# Editing an antibody Fv against a DUF4404 family protein

The target was a DUF4404 family protein from Chloroflexota: MDDKHLDSLLEKVHAELQSVDRVDDEERKLLLDLEQDIQDLLDRAGKTPSILERMQRAVERFEVKYPTLTKLLSEVSAVLSNAGI

The starting Fv, numbered sequentially along each chain, was: VH: QVQLQESGPGLVKPSETLSLTCTVSGGGGLLTYDSWIRQPPGKGLEWIGYIDYSGKTYYNPSLKSRVTISVDTAKNQFSLNLNSVTAADTAVYYCARQYSSLKGRVRVILGMGVWGQGTPVTVSS VL: DIVMTQSPLSLPVTPGEPASMSCRSSQSLRVNEDNNSLDWYLQKPGQSPQLLIYLASKRDSGVSDRFSGSGSGTNFTLKISRVEAEDVGVYYCMQNLNNRATFGPGTKVDIK

In silico complex, binder last:
């Protein structure tokens, strides 16, 4: 059940990343790394604490600019934390 | 709104390299698949290839040995190089943009929703 | 390689009446249970192609609801419920499976 919820959140995160524009090089790199994290989670590849750290950096960097994206990242982080990552 | 515009020389000599650039304006999106398509006079559309947001390229197998697609993110441009051209490469060249969606656990590349105006290229001595 | 065919190659139409055309692929275009990687494009005379339908049945933004796409697997149909003069042009289907795209040969739609 949590897998279906996580998959739904990741689809929504992907959609929000699709609409991002006008970012600097460091922001672009962070968002592309997050896209890879989404793919790794969908593939059920390893989960590491670095995923949560990247999501927190993205929340802090983008919460004013992209509030819908950061709300979704916080929800993903909560799901991952509750599952023991 | 996203707009695409092709630019480059309209005349290329046989055996030389055709080089075209597509400039993206009006925003862009992050997760893009940027394509080149051509249409010989009086004929149908032929997909040449695309480059994805990670820099990976995918080419039409019939052209793969002669084609290079590249991106310049600082200039919001992507480019086509087609080597060793002949008269058969005479066509209108279009650039187009695609996005992706996740459907279940599968990444699906969506349709070409944004097209450039097209740029005619003639290969002639 | 996936081969795409379209029929008819030429389709004379009368304004106000329905029109239908088909696209076939040499291999299944299914990406999952509900989705097929098949697009429809219209190229009006002197213009760039424009997207009408993606994923076999989904209309692109701003496309008239007179256009509908259907089908799955290897057989797909585009329908125009009521033809208008501005619908003249060449209609192409395109498959976009496995990081490779292929256009069909086109159906040329003209007013009778």
């Amino acid at each position: 059940m949590d897998d279906k919820h996580l998959d739904s959140l990741l689809e929504k995160v992907h959609a929000e990343l699709q609409s991002v524009d006008r970012v600097d090089d460091e922001e672009r790199k962070l968002l592309l790394d997050l896209e890879q994290d989404i793919q790794d989670l969908l593939d059920r590849a390893g989960k590491t604490p670095s995923i949560l750290e990247r999501m927190q950096r993205a929340v802090e960097r983008f919460e004013v600019k992209y509030p819908t994206l950061t709300k979704l990242l916080s929800e993903v982080s909560a799901v991952l934390s509750n599952a023991g990552i | 709104q996203v707009q695409l515009q092709e630019s480059g020389p309209g005349l290329v000599k046989p055996s030389e390299t055709l080089s075209l650039t597509c400039t993206v304006s009006g925003g862009g999106g992050l997760l893009t698949y940027d394509s080149w398509i051509r249409q010989p006079p009086g004929k149908g559309l032929e997909w040449i290839g695309y480059i994805d947001y990670s820099g990976k390229t995918y080419y039409n197998p019939s052209l793969k040995s002669r084609v290079t697609i590249s991106v310049d993110t600082a200039k919001n441009q992507f480019s086509l190089n087609l080597n060793s051209v002949t008269a058969a490469d005479t066509a209108v060249y279009y650039c187009a943009r695609q996005y992706s969606s996740l459907k279940g656990r599968v990444r699906v590349i969506l349709g070409m929703g944004v097209w450039g105006q097209g740029t005619p290229v003639t290969v002639s001595s | 390689d996936i081969v795409m065919t379209q029929s008819p190659l030429s389709l004379p139409v009368t304004p106000g009446e329905p029109a239908s055309m088909s696209c076939r692929s040499s291999q299944s275009l299914r990406v999952n249970e509900d989705n097929n990687s098949l697009d429809w494009y219209l190229q009006k005379p002197g213009q760039s192609p424009q997207l009408l339908i993606y994923l076999a049945s989904k209309r692109d933004s701003g496309v008239s609801d007179r256009f509908s796409g259907s089908g799955s697997g290897t057989n797909f149909t585009l329908k125009i419920s009521r033809v208008e003069a501005e619908d003249v042009g060449v209609y192409y289907c395109m498959q976009n499976l496995n990081n490779r795209a292929t256009f069909g040969p086109g159906t040329k739609v003209d007013i009778k």

All structures and outcomes here were computed rather than measured, and real binding may differ.

## Round 1: heavy-chain G28K and Y53H

With heavy-chain G28K and Y53H, predicted binding stayed about the same. K28, like the glycine before it, only grazed target D21, while H53 rested against target L32 instead of E35. Heavy-chain L30 lost its backbone hydrogen bond to target V20, and heavy-chain L31 lost contact with target H14. The starting design remained the parent sequence.

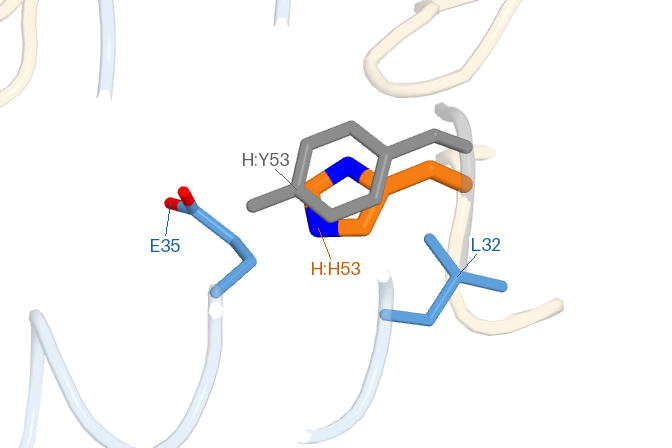
Heavy-chain Y53H near target L32 and E35, with the old side chain gray, the new one orange and target residues blue. Throughout, dashed lines are the polar contacts of just the one model drawn; some don't hold up in repeat predictions, and the text doesn't count them.

## Round 2: heavy-chain G104L

After heavy-chain G104L, the complex was expected to form about as readily as before. Glycine and leucine alike only brushed target E11 from this CDR-H3 position, so the added bulk found little to pack against. Heavy-chain L31 again lost contact with target H14. The edit was not kept.

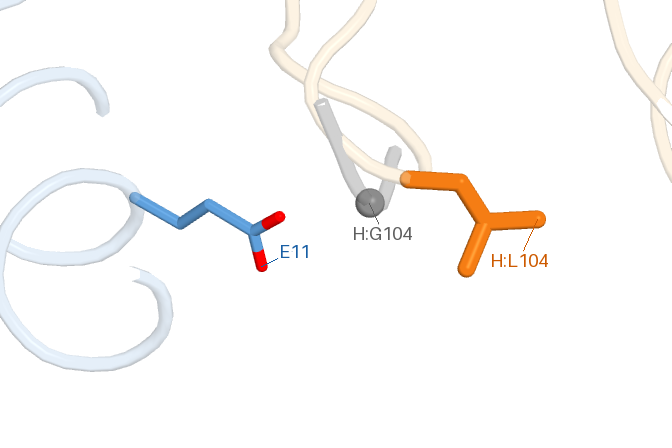
Heavy-chain G104L beside target E11.

## Round 3: heavy-chain L31S and G104R

Relative to the parent sequence, heavy-chain L31S with G104R was predicted to disfavor complex formation, and both were dropped. In CDR-H1, L31 had nestled against target H14, L17, Q18 and E35, whereas heavy-chain G104 hardly reached the target. A small polar serine may have left the leucine's site underfilled, but the variant could not be placed reliably, and the arginine may also have contributed.

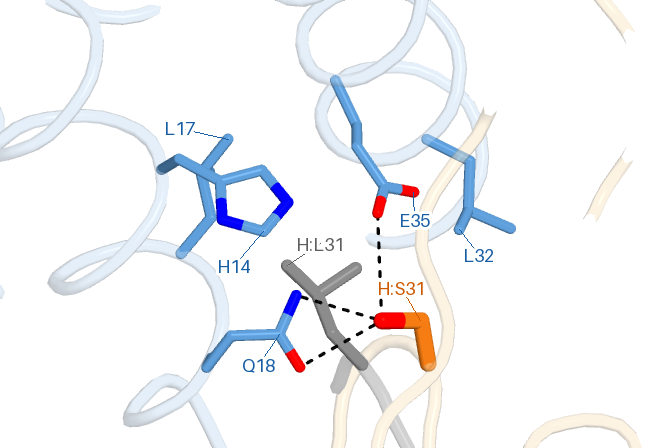
Heavy-chain L31S with target H14, L17, Q18, L32 and E35.

## Round 4: heavy-chain S100W, K103R and R107L

The modelled effect of heavy-chain S100W, K103R and R107L was reduced target engagement. S100 had hydrogen-bonded to target H14 and Q18, and R107 had formed a salt bridge with target E35 and a hydrogen bond with Q39. Heavy-chain K103 had been peripheral. No dependable structure emerged, but tryptophan could have crowded the serine's site, and leucine cannot pair with a carboxylate. The parent sequence stood.

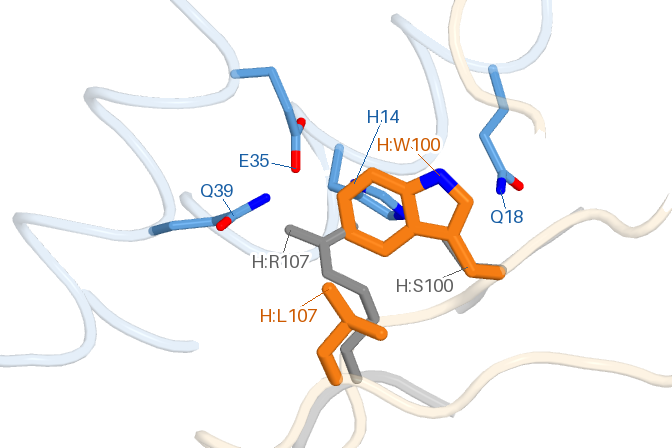
Heavy-chain S100W and R107L with target H14, Q18, E35 and Q39.

## Round 5: heavy-chain G27S, L31F and S101Y

For the heavy-chain G27S, L31F and S101Y variant, predicted binding deteriorated. G27 and S101 had only skimmed target D21 and H14, respectively, so heavy-chain L31 was the only closely packed residue replaced. A rigid ring may have fitted its site poorly, although the new geometry was uncertain and no edit was isolated. None was retained.

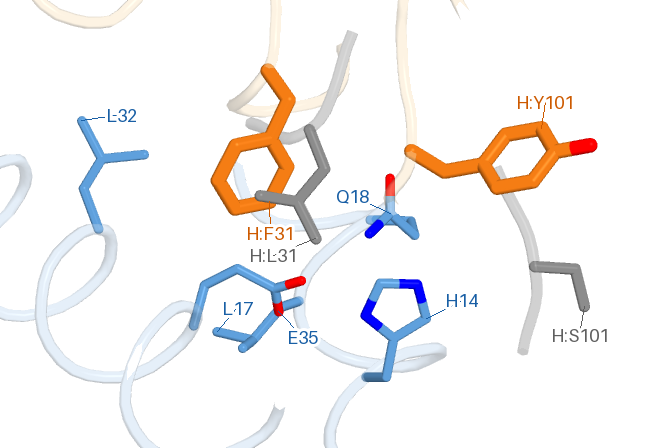
Heavy-chain L31F and S101Y with target H14, L17, Q18, L32 and E35.

## Round 6: heavy-chain G28D and L31N

With heavy-chain G28D and L31N, the complex was expected to form less readily, and the pair was discarded. Aspartate introduced a negative charge at a position near target D21, while asparagine replaced the hydrophobic side chain that had met target L17. Either could have been costly, but the variant's contacts were too uncertain to tell.

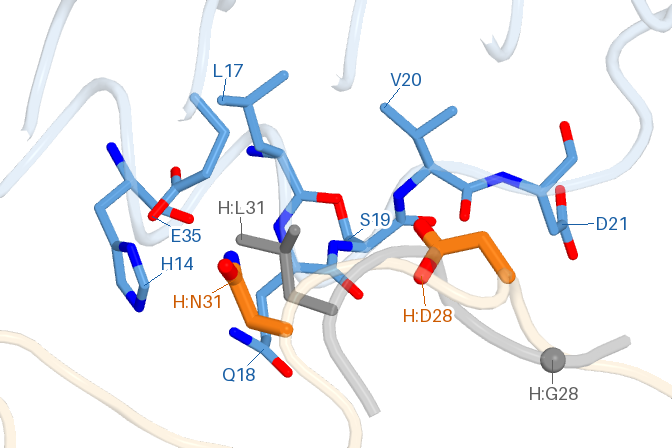
Heavy-chain L31N and G28D, laid onto the parent sequence's pose, with target H14, L17, Q18, D21, E35 and neighbors.

## Round 7: heavy-chain L30F and S54R

Heavy-chain L30F with S54R seemed, in the prediction, to favor complex formation, and both entered the parent sequence. L30 had lain against target L17, R28, L31 and L32, with a backbone hydrogen bond to V20. F30 covered target V20, R28, L31 and L32, and its backbone bonded to Q18 as well as V20. The broader ring plausibly suited this largely hydrophobic patch.

In CDR-H2, R54 made only glancing contact with target L32, but neighboring heavy-chain Y53 gained a hydrogen bond to target E35. The gain could not be assigned to either edit alone.

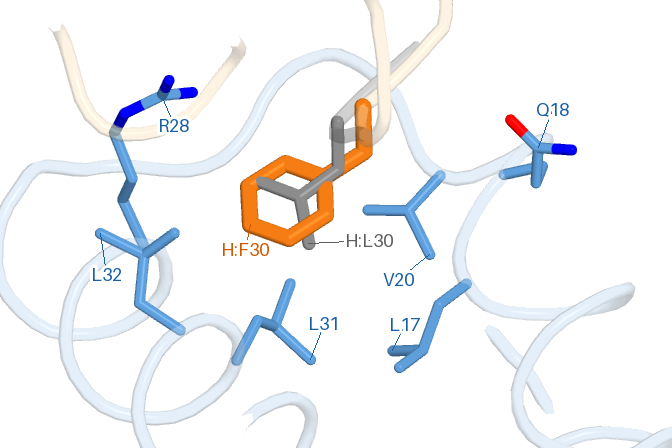
Heavy-chain L30F with target L17, Q18, V20, R28, L31 and L32.

## Round 8: heavy-chain F30I and R105W

The computed effect of heavy-chain F30I and R105W was sharply reduced engagement. Isoleucine removed the ring from the hydrophobic patch. Tryptophan replaced an arginine that had formed a salt bridge with target D7, packed against L42 and bonded to its backbone, despite lying near the like-charged target R44. Both losses may have mattered, though no trustworthy arrangement showed how. Neither edit was kept.

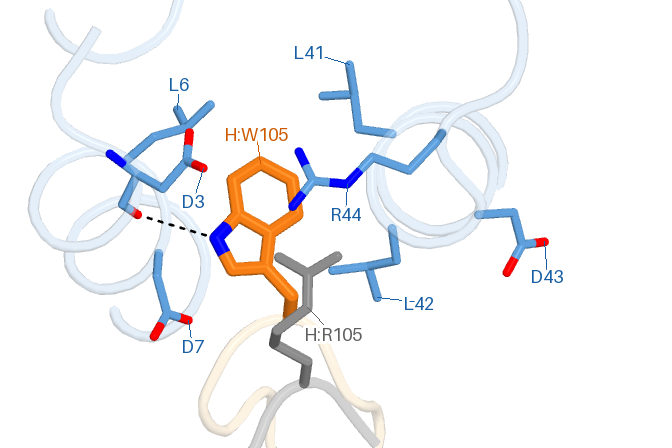
Heavy-chain R105W with target D3, D7, L42, R44 and nearby residues.

## Round 9: heavy-chain F30D and Y53N

For heavy-chain F30D with Y53N, predicted binding deteriorated greatly, so the parent sequence stood. Both aromatic residues had leaned on target L32, and the tyrosine had also packed against and hydrogen-bonded to target E35. The variant's placement was unresolved. Short polar side chains would probably cover this surface poorly, and burying aspartate among leucines costs it favorable contact with water.

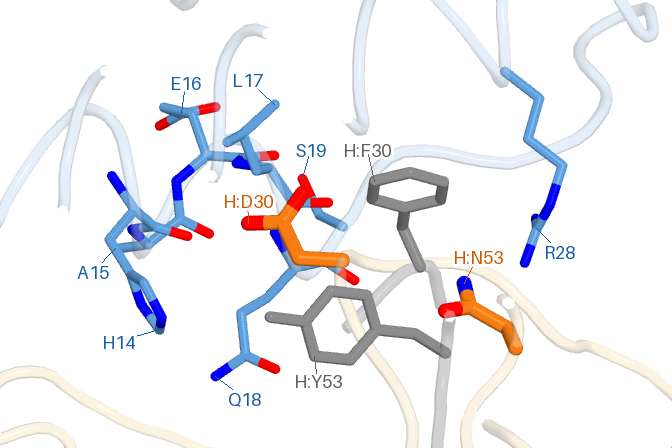
Heavy-chain F30D and Y53N, laid onto the parent sequence's pose, with target H14 through S19 and R28.

## Round 10: heavy-chain L102I

After heavy-chain L102I, the complex was expected to form more readily, and the edit was carried forward. Isoleucine touched the same target residues as leucine: E11, H14 and L42. Elsewhere, heavy-chain R105 gained a salt bridge with target D3 but lost its bond to the L42 backbone, and heavy-chain Y53 lost its bond to target E35. Branching closer to the backbone may have steadied the loop, but the contacts did not clearly explain the gain.

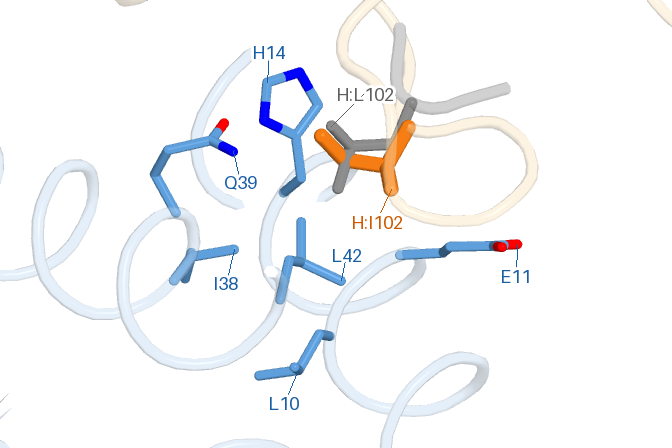
Heavy-chain L102I with target L10, E11, H14, I38, Q39 and L42.

## Round 11: heavy-chain S101G and R107K

Relative to the parent sequence, heavy-chain S101G with R107K was predicted to favor complex formation, and both were adopted. Position 101 still only grazed target H14. Lysine preserved the salt bridge with target E35 and added packing against Q39.

Heavy-chain Y53 regained its hydrogen bond to target E35, and heavy-chain R54 formed a salt bridge with the same glutamate. Heavy-chain R105 traded target D3 for the L42 backbone again. A shorter cation and a more flexible loop may together have let these partners settle around the acid.

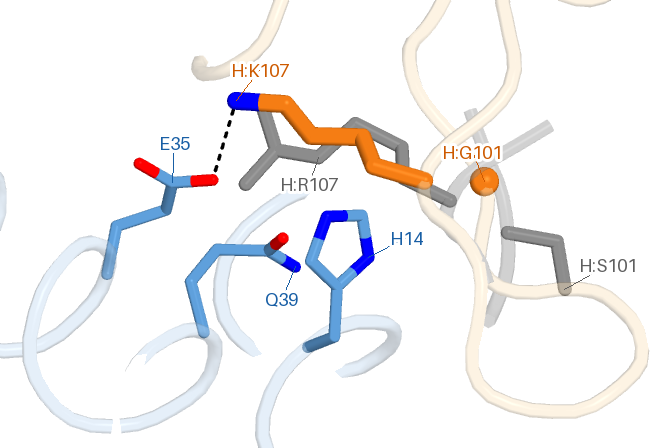
Heavy-chain R107K and S101G with target H14, E35 and Q39.

## Round 12: heavy-chain Y53F

Heavy-chain Y53F left modelled engagement comparable to that of the parent sequence. Phenylalanine kept the packing against target L32 and E35 and the backbone hydrogen bond to R28, losing only the hydroxyl's bond to E35. That bond therefore appeared dispensable, perhaps because the glutamate already had charged partners. Tyrosine stayed in place.

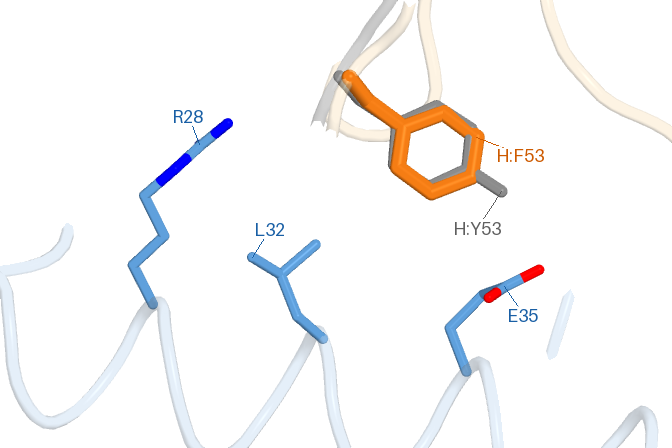
Heavy-chain Y53F with target R28, L32 and E35.

## Round 13: heavy-chain T32S, Y99D and S100T

For the heavy-chain T32S, Y99D and S100T variant, predicted binding improved, and it became the parent sequence. All three edits converged on target Q18. Heavy-chain S32 hydrogen-bonded to it where threonine had made no lasting contact, and D99 added a hydrogen bond to the packing that tyrosine had supplied. Heavy-chain T100 bonded to target H14 and Q18 through both backbone and side chain, extending the serine's contacts.

Heavy-chain K107 also came to rest against target H14. A glutamine amide both donates and accepts hydrogen bonds, which may explain why small polar partners suited it, though their separate contributions remained unknown.

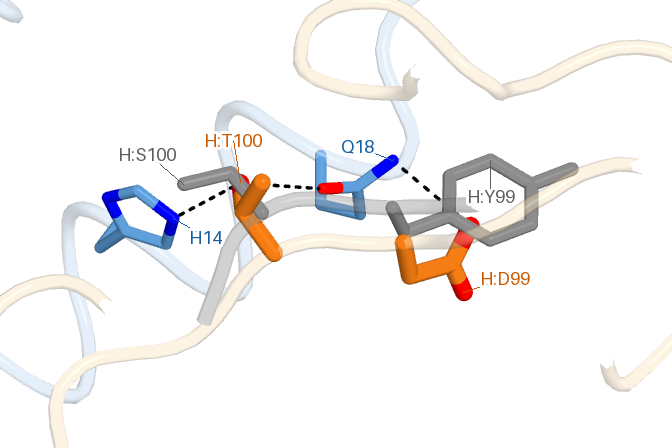
Heavy-chain S100T and Y99D with target H14 and Q18.

## Round 14: heavy-chain L31W

With heavy-chain L31W, the complex was expected to form far less readily, and leucine was retained. Tryptophan reached target L31 and L32 and bonded to the L17 backbone, but gave up H14. Meanwhile, heavy-chain G29 and F30 lost their backbone hydrogen bonds to target Q18, and F30 slipped off target V20. The large ring apparently made its own contacts at the expense of the surrounding loop.

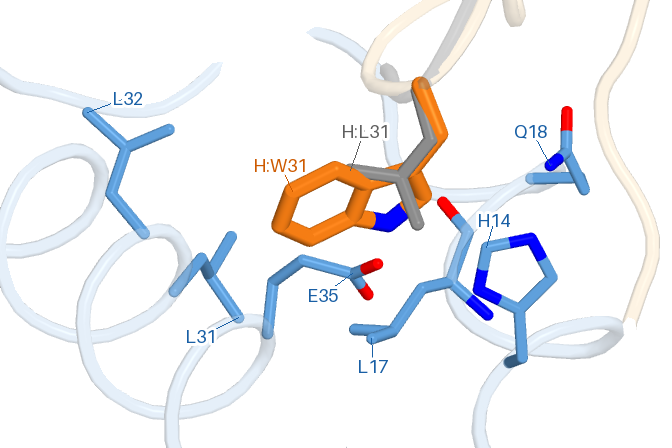
Heavy-chain L31W with target H14, L17, Q18, L31, L32 and E35.

## Round 15: heavy-chain I109P and light-chain D60A

Heavy-chain I109P with light-chain D60A seemed to leave predicted complex formation essentially unaffected. Neither position, in CDR-H3 and CDR-L2 respectively, made sustained contact with the target before or after, which probably accounted for the result. The parent sequence was unchanged.

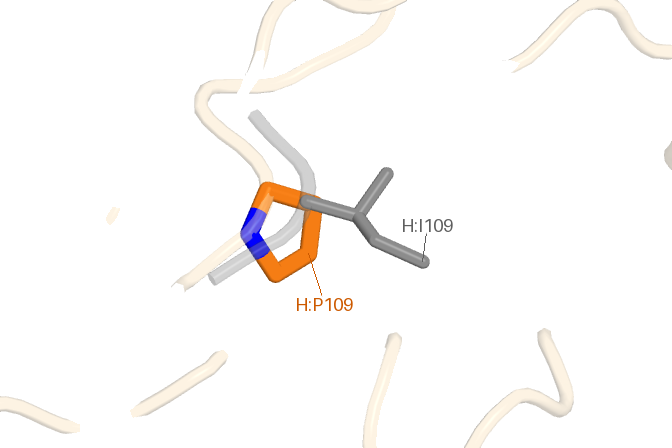
Heavy-chain I109P, with no target residue close enough to be drawn.

## Round 16: heavy-chain L31K

The computed effect of heavy-chain L31K was a steep fall in engagement, and it was rejected. Leucine had sat among target H14, L17, Q18 and E35. Although lysine might in principle pair with that glutamate, the variant found no convincing bound arrangement. The site probably needed compact hydrophobic packing, consistent with the serine, asparagine, phenylalanine and tryptophan variants.

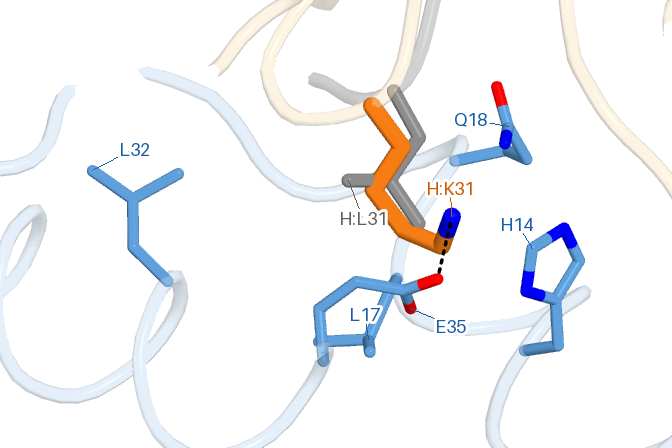
Heavy-chain L31K with target H14, L17, Q18, L32 and E35.

## Round 17: heavy-chain I102P and K107Y

For heavy-chain I102P with K107Y, predicted binding deteriorated severely, and neither edit was kept. Proline still touched target E11, H14 and L42. Tyrosine hydrogen-bonded to target H14 and E35 and reached Q39, but could not replace lysine's salt bridge. Heavy-chain S32 and Y53 lost their bonds to target Q18 and E35, respectively, and heavy-chain R54 lost its packing against target L32. The missing charge, proline's backbone constraint or both may have been responsible.

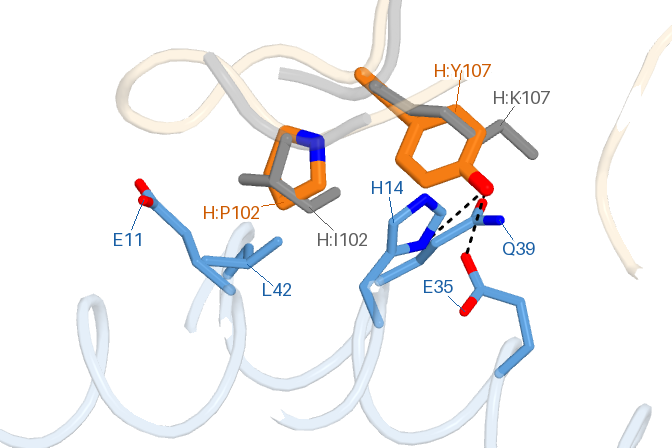
Heavy-chain I102P and K107Y with target E11, H14, E35, Q39 and L42.

## Heavy-chain L30F, T32S, S54R, Y99D, S100T, S101G, L102I and R107K together

The best design came from round 13 and was predicted to bind far better than the start, with a confidently modelled interface.

Its sequence was: VH: QVQLQESGPGLVKPSETLSLTCTVSGGGGFLSYDSWIRQPPGKGLEWIGYIDYRGKTYYNPSLKSRVTISVDTAKNQFSLNLNSVTAADTAVYYCARQDTGIKGRVKVILGMGVWGQGTPVTVSS VL: DIVMTQSPLSLPVTPGEPASMSCRSSQSLRVNEDNNSLDWYLQKPGQSPQLLIYLASKRDSGVSDRFSGSGSGTNFTLKISRVEAEDVGVYYCMQNLNNRATFGPGTKVDIK

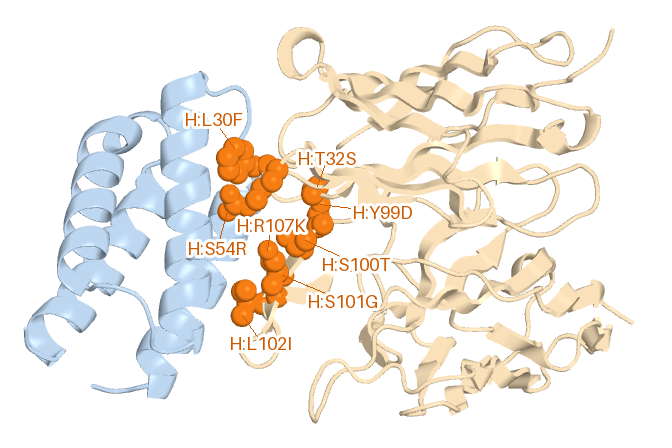
The whole final complex, with the target pale blue, the binder pale orange and side chains that differ from the start as orange spheres.

The predictions favored an interface carried by the heavy-chain loops against a mostly helical surface. In CDR-H1, they favored phenylalanine at position 30 over target L17, V20, R28, L31 and L32, and leucine at 31, with the loop's backbone close enough to bond to target Q18. Small polar residues at heavy-chain 32, 99 and 100 suited target Q18 and H14 as a group.

Around target E35, the favored combination was an aromatic ring at heavy-chain 53, with or without a hydroxyl, and positive charges at 54 and 107. Isoleucine was preferred to leucine at heavy-chain 102, next to a glycine at 101, while heavy-chain R105 linked the loop to target D7 and L42.

The predictions argued most directly against tryptophan or lysine at heavy-chain 31. They also disfavored combinations that removed the ring at heavy-chain 30 or the charge at 105 or 107, including those with tryptophan at 100 or proline at 102. Overall, they favored side chains that fitted their own site while preserving the backbone bonding to target Q18 and the charge pairing with target E35.